The target was the ASCH domain-containing protein from Tupanvirus.

Target sequence: MKIWEKSIQNPSETPWADWIICGKKIWEGRLYRDDWTNVRVGDIIIFKYDNNNKNFKVVVTDLKYFIDFGEAFNTLGMGLVPVEGISVEDVVTFYKKYYSEADTIKYGVVAVGVKLL

Starting nanobody (VHH), numbered sequentially along the chain: QVQLVESGGGLVQAGGSLRLSCAASRSVNNIILMGWYRQAPGKQRELVADILGDDYADYADSVKGRFTIARDNAKNTAYLQMNSLKPEDTAVYYCNAYLYPGIVEELWGQGTQVTVSS

A model of the two together, with the target as the first chain:
């Protein structure tokens, strides 16, 4: 078991942190690079947000791998992005705010299954 | 079956100190998070402090600088040192633990009363 510290964003239009905290979001999507290549089922992640003034803790329950966020959303649906009726094109646009297309092609995506502690 | 055993509650004067203990009823290697919540009459249960592993302690703003959480790995025991106690700290304090036996399992203690008189 390893303990990771990671940042997570919580903007009003896509409140990623709040969605995990309320249970609507059960998959966290990241590029498969750096520390994310070493995360294992059973590890703990401390997510920090609001300029590190807030945090919550999750246990990693599963790991799934995708070529990009479009494929991830087509497979995982509202568990990844809990917005009723959202198109895959809109989902990809949300993730482009954080990750370039070049990096996404280079690394691919890991969807990290999470359970709030 | 693992049970949480709490001790250390009681009545204390304002400005005084108490030390709460919470021990697992048997030795287990899979306790990932331990801590305390408290609930005063008419209020919602709130996190007081928790500790993830040995090193990652977190505190409610209302207790920072006064309370210290620590964990003894050898005994599977968490301690809450409560200093500079105030009447508003009066509540039932509940020990909480998360176990990882392949599926995360949450355990709660029975609660111990802490009463701080002015």
């Amino acid at each position: 078991m390893k303990i990771w510290e990671k940042s997570i964003q919580n903007p009003s239009e896509t409140p990623w942190a709040d969605w995990i905290i309320c249970g609507k979001k059960i998959w966290e999507g990241r590029l498969y690079r750096d520390d994310w290549t070493n995360v294992r089922v059973g590890d703990i992640i401390i997510f920090k947000y609001d300029n590190n003034n807030k945090n919550f803790k999750v246990v990693v329950t599963d790991l799934k791998y995708f070529i990009d966020f479009g494929e991830a959303f087509n497979t995982l649906g509202m568990g990844l992005v809990p917005v009723e009726g959202i198109s895959v094109e809109d989902v990809v646009t949300f993730y482009k705010k954080y990750y370039s297309e070049a990096d996404t092609i280079k690394y691919g995506v890991v969807a990290v299954g999470v359970k709030l502690l | 079956q693992v049970q949480l055993v709490e001790s250390g509650g009681g009545l204390v004067q304002a400005g005084g100190s108490l030390r709460l203990s919470c021990a697992a009823s048997r030795s287990v290697n899979n306790i990932i998070l331990m801590g305390w919540y408290r609930q005063a009459p008419g209020k919602q249960r709130e996190l007081v402090a928790d500790i993830l592993g040995d090193d990652y302690a977190d505190y409610a703003d209302s207790v920072k600088g006064r309370f210290t959480i620590a964990r003894d790995n050898a005994k599977n025991t968490a301690y809450l040192q409560m200093n500079s106690l105030k009447p508003e700290d009066t509540a039932v304090y509940y020990c909480n633990a998360y176990l990882y036996p392949g599926i995360v399992e949450e355990l709660w203690g029975q609660g111990t009363q802490v009463t701080v008189s002015s």

Nothing was measured in a lab: the structures were computed, and each effect was judged from the predicted interface.

The first round made the swap L52I in the binder's CDR2, and it was favored by the calculation. The starting design had no reliable placement on the target, whereas the variant settled with I52 against target I3, I44, I46 and K57. The two side chains are equally large and both hydrophobic, so isoleucine's branching near the backbone probably fitted this largely nonpolar strand surface better. The variant became the current lead.

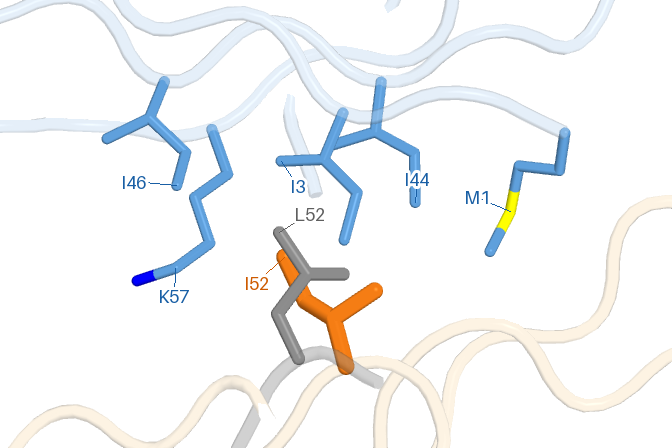
L52I, with the old side chain in gray, the new one in orange, and target M1, I3, I44, I46 and K57 in blue. Dashes in these pictures mark polar contacts in a single prediction; the text goes by what most predictions agree on, which may be fewer bonds.

Y100I, in CDR3, ranked far lower than the current lead. The binder's Y100 had rested on target G42 and V59, and with isoleucine the complex could no longer be placed with confidence. Glycine leaves the backbone exposed, which may suit a flat ring better than a short, branched side chain.

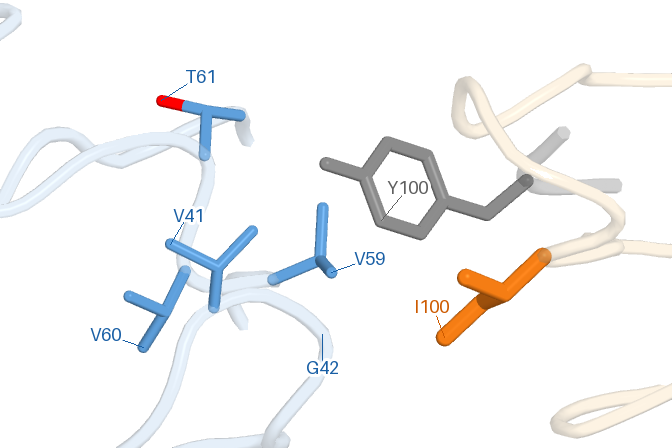
Y100I beside target V41, G42, V59, V60 and T61.

Y100L came out behind in the prediction. Here too, the tyrosine's contacts with target G42 and V59 gave way to an uncertain pose. Hydrophobic character alone seemed insufficient at this position, and Y100 stayed.

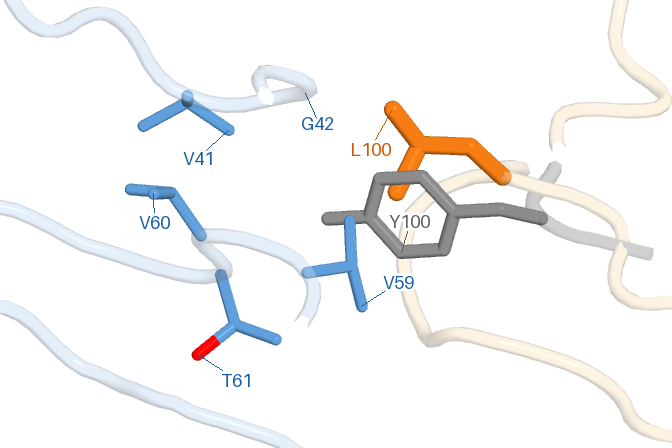
Y100L with target V41, G42, V59, V60 and T61.

The CDR1 swap I32H was predicted to be severely damaging. The binder's I32 had nestled among target M1, I44, V59 and L117, while the histidine variant had no dependable pose. A polar ring was probably a poor match for this greasy patch, and the swap was dropped.

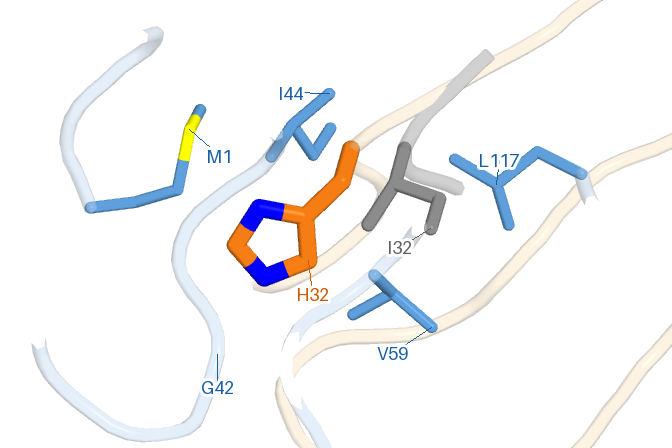
I32H among target M1, G42, I44, V59 and L117.

Next came Y98F in CDR3, which ranked higher. The old and new rings both lay against target L117, so the contacts did not explain the gain. Removing the hydroxyl may have made the ring a better neighbor for a nonpolar side chain. F98 joined I52 in the current lead.

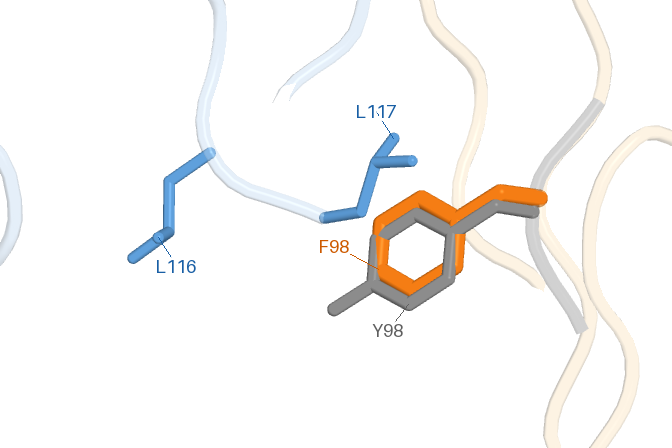
Y98F next to target L116 and L117.

G53T+V104L, changing CDR2 and CDR3 together, came out ahead in the prediction. The binder's G53 had made no lasting contact, and T53 only grazed target I3. At binder position 104, valine had touched target K115, while the longer leucine also reached V59 and L117. Elsewhere, binder Y56 lost its hydrogen bond to target E5. Broader hydrophobic packing by L104 was a plausible source of the gain, but neither swap was tested alone. Both were carried forward.

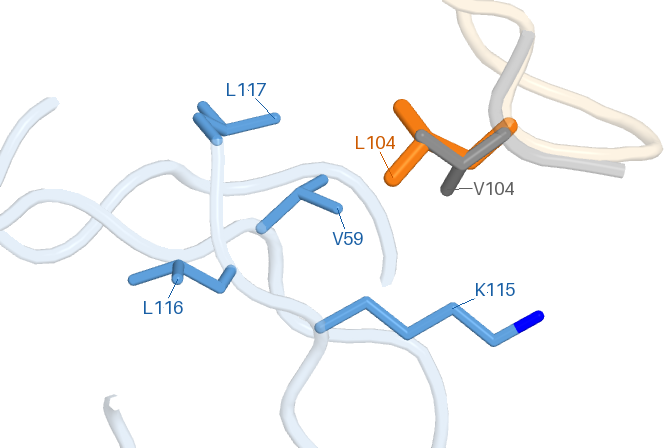
V104L with target V59, K115, L116 and L117.

D58K+Y100F was disfavored by the calculation. In CDR2, D58 had formed a hydrogen bond to target N55 and a salt bridge with target K57, whereas lysine put a positive charge beside that same K57. The binder's F100 kept the ring's contacts with target G42, V59 and T61 and added V41, while binder I52 lost touch with target I46. Charge repulsion was a likely cost, though its share could not be separated from that of Y100F. Neither swap was kept.

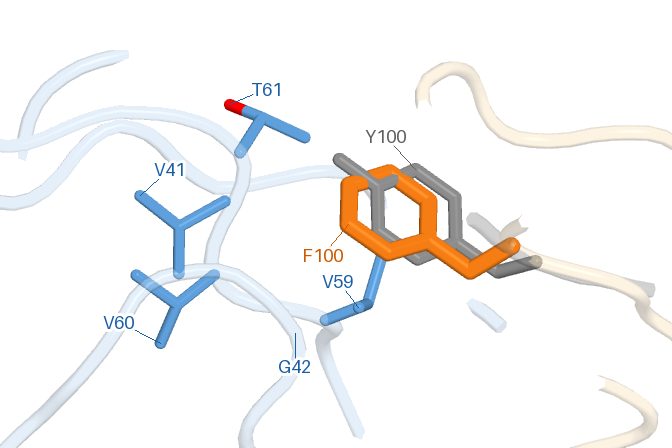
Y100F beside target V41, G42, V59, V60 and T61.

The following round tried Y100F+G102R, both in CDR3, and the pair ranked lower. F100 again added target V41 to the tyrosine's contacts, and binder position 102 had no steady partner as either glycine or arginine. The cost could have come from losing the hydroxyl, from losing glycine's flexibility in the loop, or from both. The current lead was unchanged.

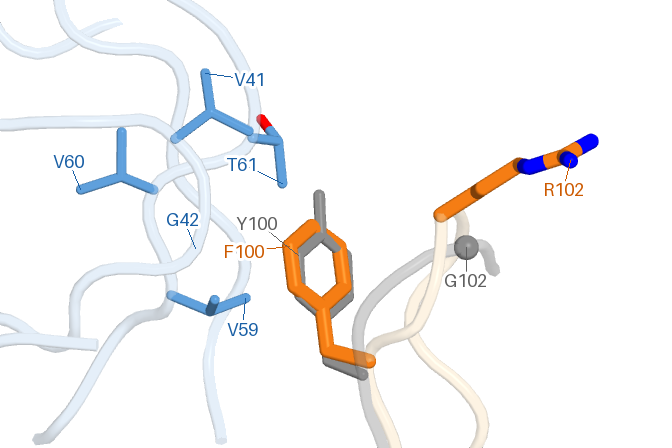
Y100F+G102R, shown with target V41, G42, V59, V60 and T61.

D58P+F98L fell far behind in the prediction and was discarded. In the current lead, D58 engaged target N55 and K57 and F98 leaned on target L117, but the variant had no trustworthy pose. Proline removed a charge and constrained the backbone, while leucine removed an aromatic face. Either might have unsettled the interface.

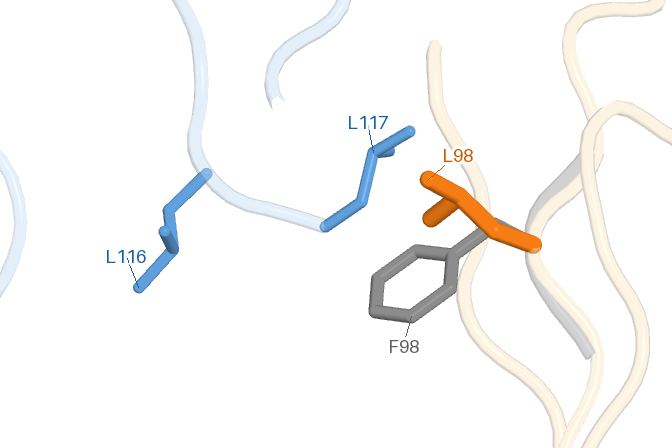
F98L near target L116 and L117, with the variant laid onto the earlier design's pose.

D58G, on its own, was strongly disfavored. Glycine offered nothing in place of the hydrogen bond to target N55 or the salt bridge with target K57, and binder I52 again parted from target I46. This single swap suggested that the aspartate's polar contacts mattered, although a looser backbone could also have contributed. D58 was retained.

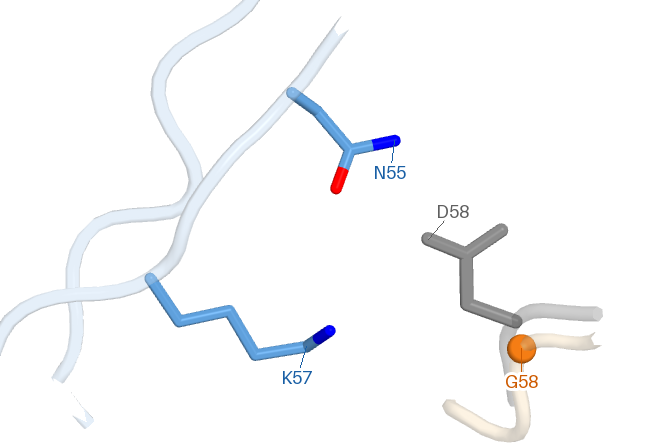
D58G with target N55 and K57.

The CDR2 swap Y56L ranked far lower. The binder's tyrosine had spanned target I3, E5 and I46, but leucine reached only I3, and the contact between binder I52 and target I46 disappeared as well. The broad ring apparently covered a stretch of the target's strands that a smaller side chain could not, and it stayed in place.

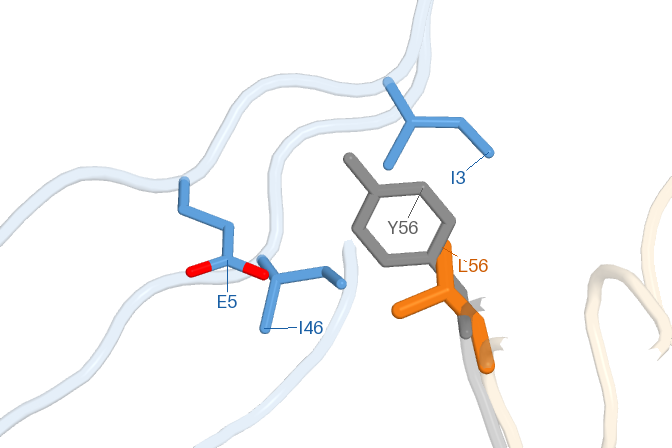
Y56L alongside target I3, E5 and I46.

Y100L was then tried again, now on the updated current lead, and was predicted to be highly damaging. Where Y100 had lain across target G42, V59 and T61, leucine merely brushed G42. Binder I52 also lost its packing against target I46. As in the earlier rounds, an aliphatic side chain seemed unable to stand in for the ring.

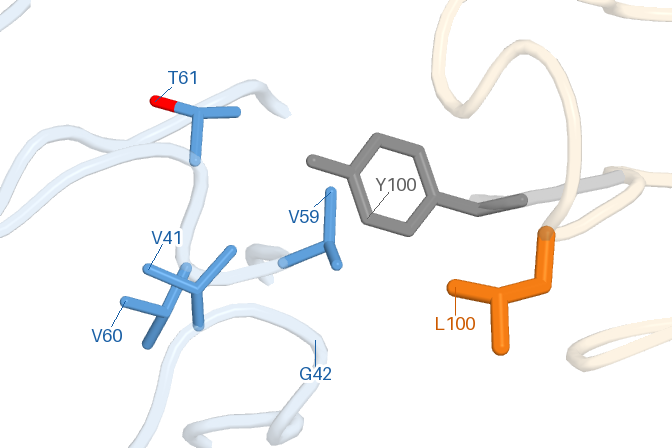
Y100L in this round, with target V41, G42, V59, V60 and T61.

With Y56R, the design came out far behind. Arginine formed a salt bridge with target E5 but gave up the tyrosine's packing on I3, E5 and I46. Neighboring contacts shifted too: binder T53 met target M1 and binder D54 met target I3, while binder I52 left target I44. The new charge pair apparently did not make up for the lost packing, and the swap was rejected.

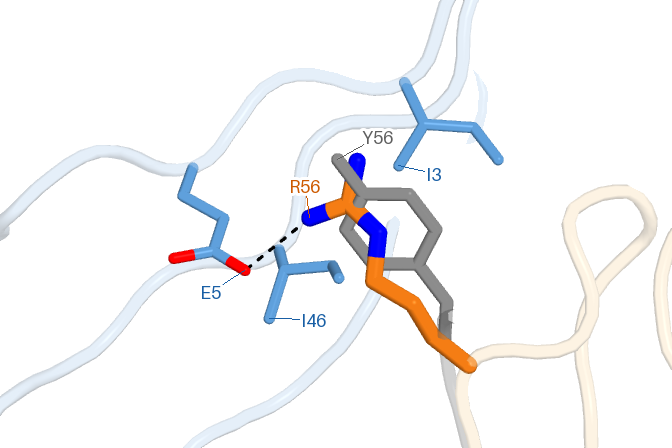
Y56R beside target I3, E5 and I46.

The calculation strongly disfavored D58Q+Y100I. The current lead had held target N55 and K57 through D58, and target G42, V59 and T61 through Y100, whereas the variant could not be placed reliably. Other single swaps had suggested that both the acid and the ring mattered, but this round could not divide the loss between them. Both swaps were dropped.

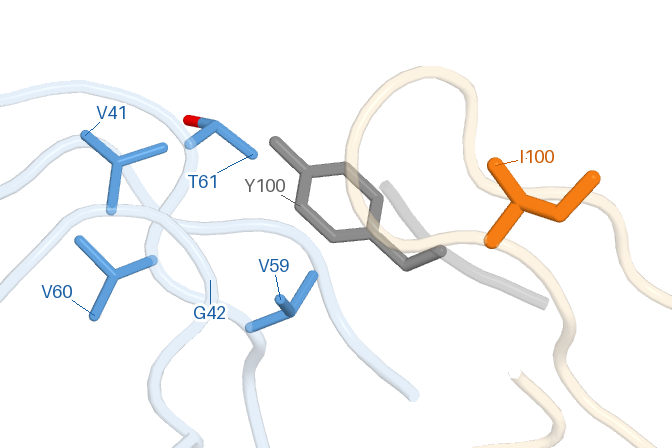
Y100I shown with target V41, G42, V59, V60 and T61.

L99R, in CDR3, was predicted to be advantageous. Neither leucine nor arginine made a persistent contact with the target, so the contacts offered no explanation. An indirect effect on the loop was possible, since the position lay between the binder's contacting residues F98 and Y100. R99 entered the current lead.

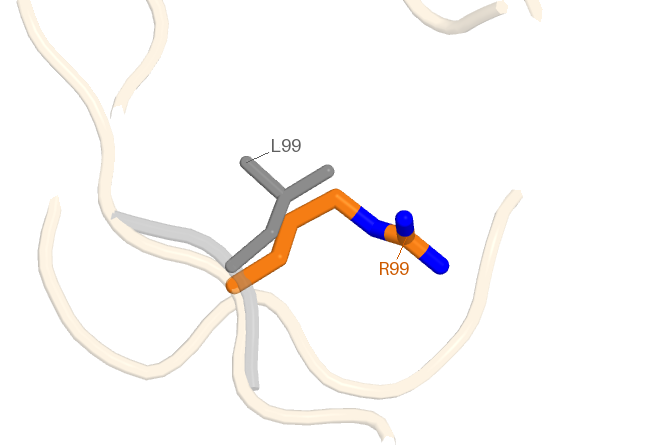
L99R, with no target residue near enough to be drawn.

I32D ranked far below that current lead. The binder's isoleucine had touched target M1, I44, V59 and L117, and aspartate kept only I44. Burying a charge among nonpolar side chains is generally costly, and together with I32H this pointed to a need for a hydrophobic residue here. I32 was kept.

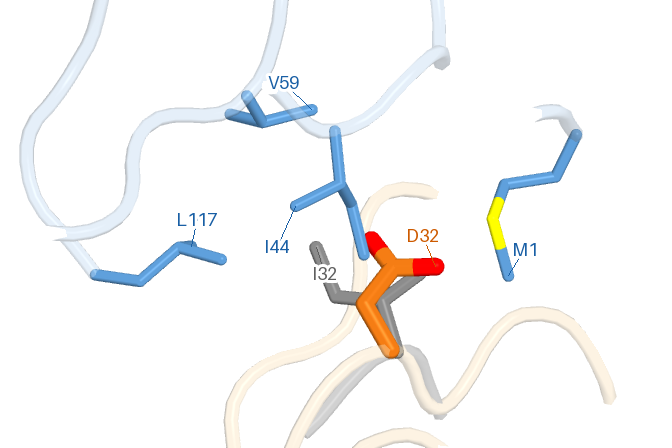
I32D among target M1, I44, V59 and L117.

D50Q, in CDR2, was predicted to be very damaging. The binder's D50 had formed a salt bridge with target K57, while the neutral glutamine lay against target M1 in a different binding pose. The charge pair had probably helped to fix the nanobody's orientation, and the swap was not adopted.

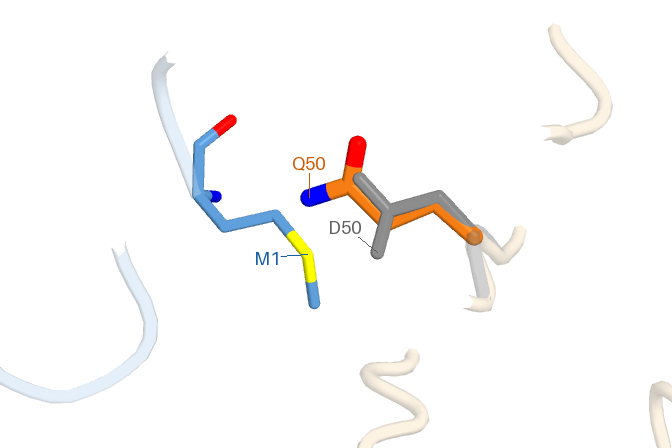
D50Q near target M1, with the old binder laid onto the new pose.

The best design overall carried L52I+G53T+Y98F+L99R+V104L. It ranked far higher than the starting nanobody, and its interface was predicted with confidence.

Final sequence: QVQLVESGGGLVQAGGSLRLSCAASRSVNNIILMGWYRQAPGKQRELVADIITDDYADYADSVKGRFTIARDNAKNTAYLQMNSLKPEDTAVYYCNAFRYPGILEELWGQGTQVTVSS

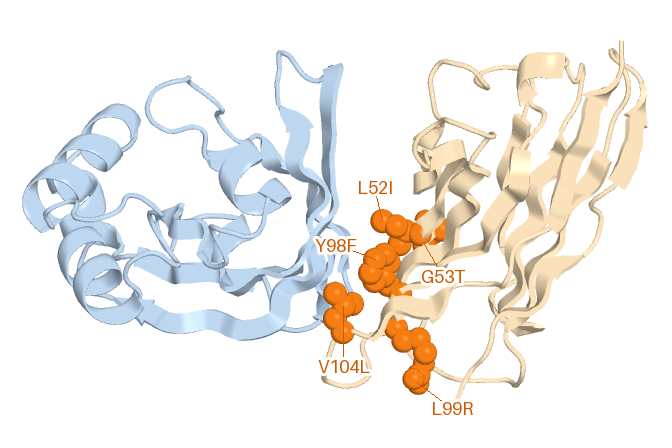
The whole final complex, with the target in pale blue, the binder in pale orange and the side chains that differ from the start as orange spheres.

Against this target, the predictions favored a binder that covered the nonpolar strand surface and its adjoining loops with well-fitted hydrophobic side chains. Isoleucine suited binder position 32, against target M1, I44, V59 and L117, and position 52, against target I3, I44, I46 and K57. The binder's L33, F98 and L104 gathered around target L117, although L33 was never varied and L104 arrived together with T53. Tyrosine was preferred at binder position 56, over target I3, E5 and I46, and at position 100, over target G42, V59 and T61. Arginine was favored over leucine at binder position 99 without any steady contact.

The predictions also favored acidic side chains facing target K57, supplied by binder D50 and D58, with D58 hydrogen bonding to target N55 as well. They argued against removing either negative charge, placing a polar or charged residue at binder position 32, or trading the rings at 56 and 100 for aliphatic side chains. Even a new salt bridge to target E5 was not predicted to repay the loss of the ring at binder position 56.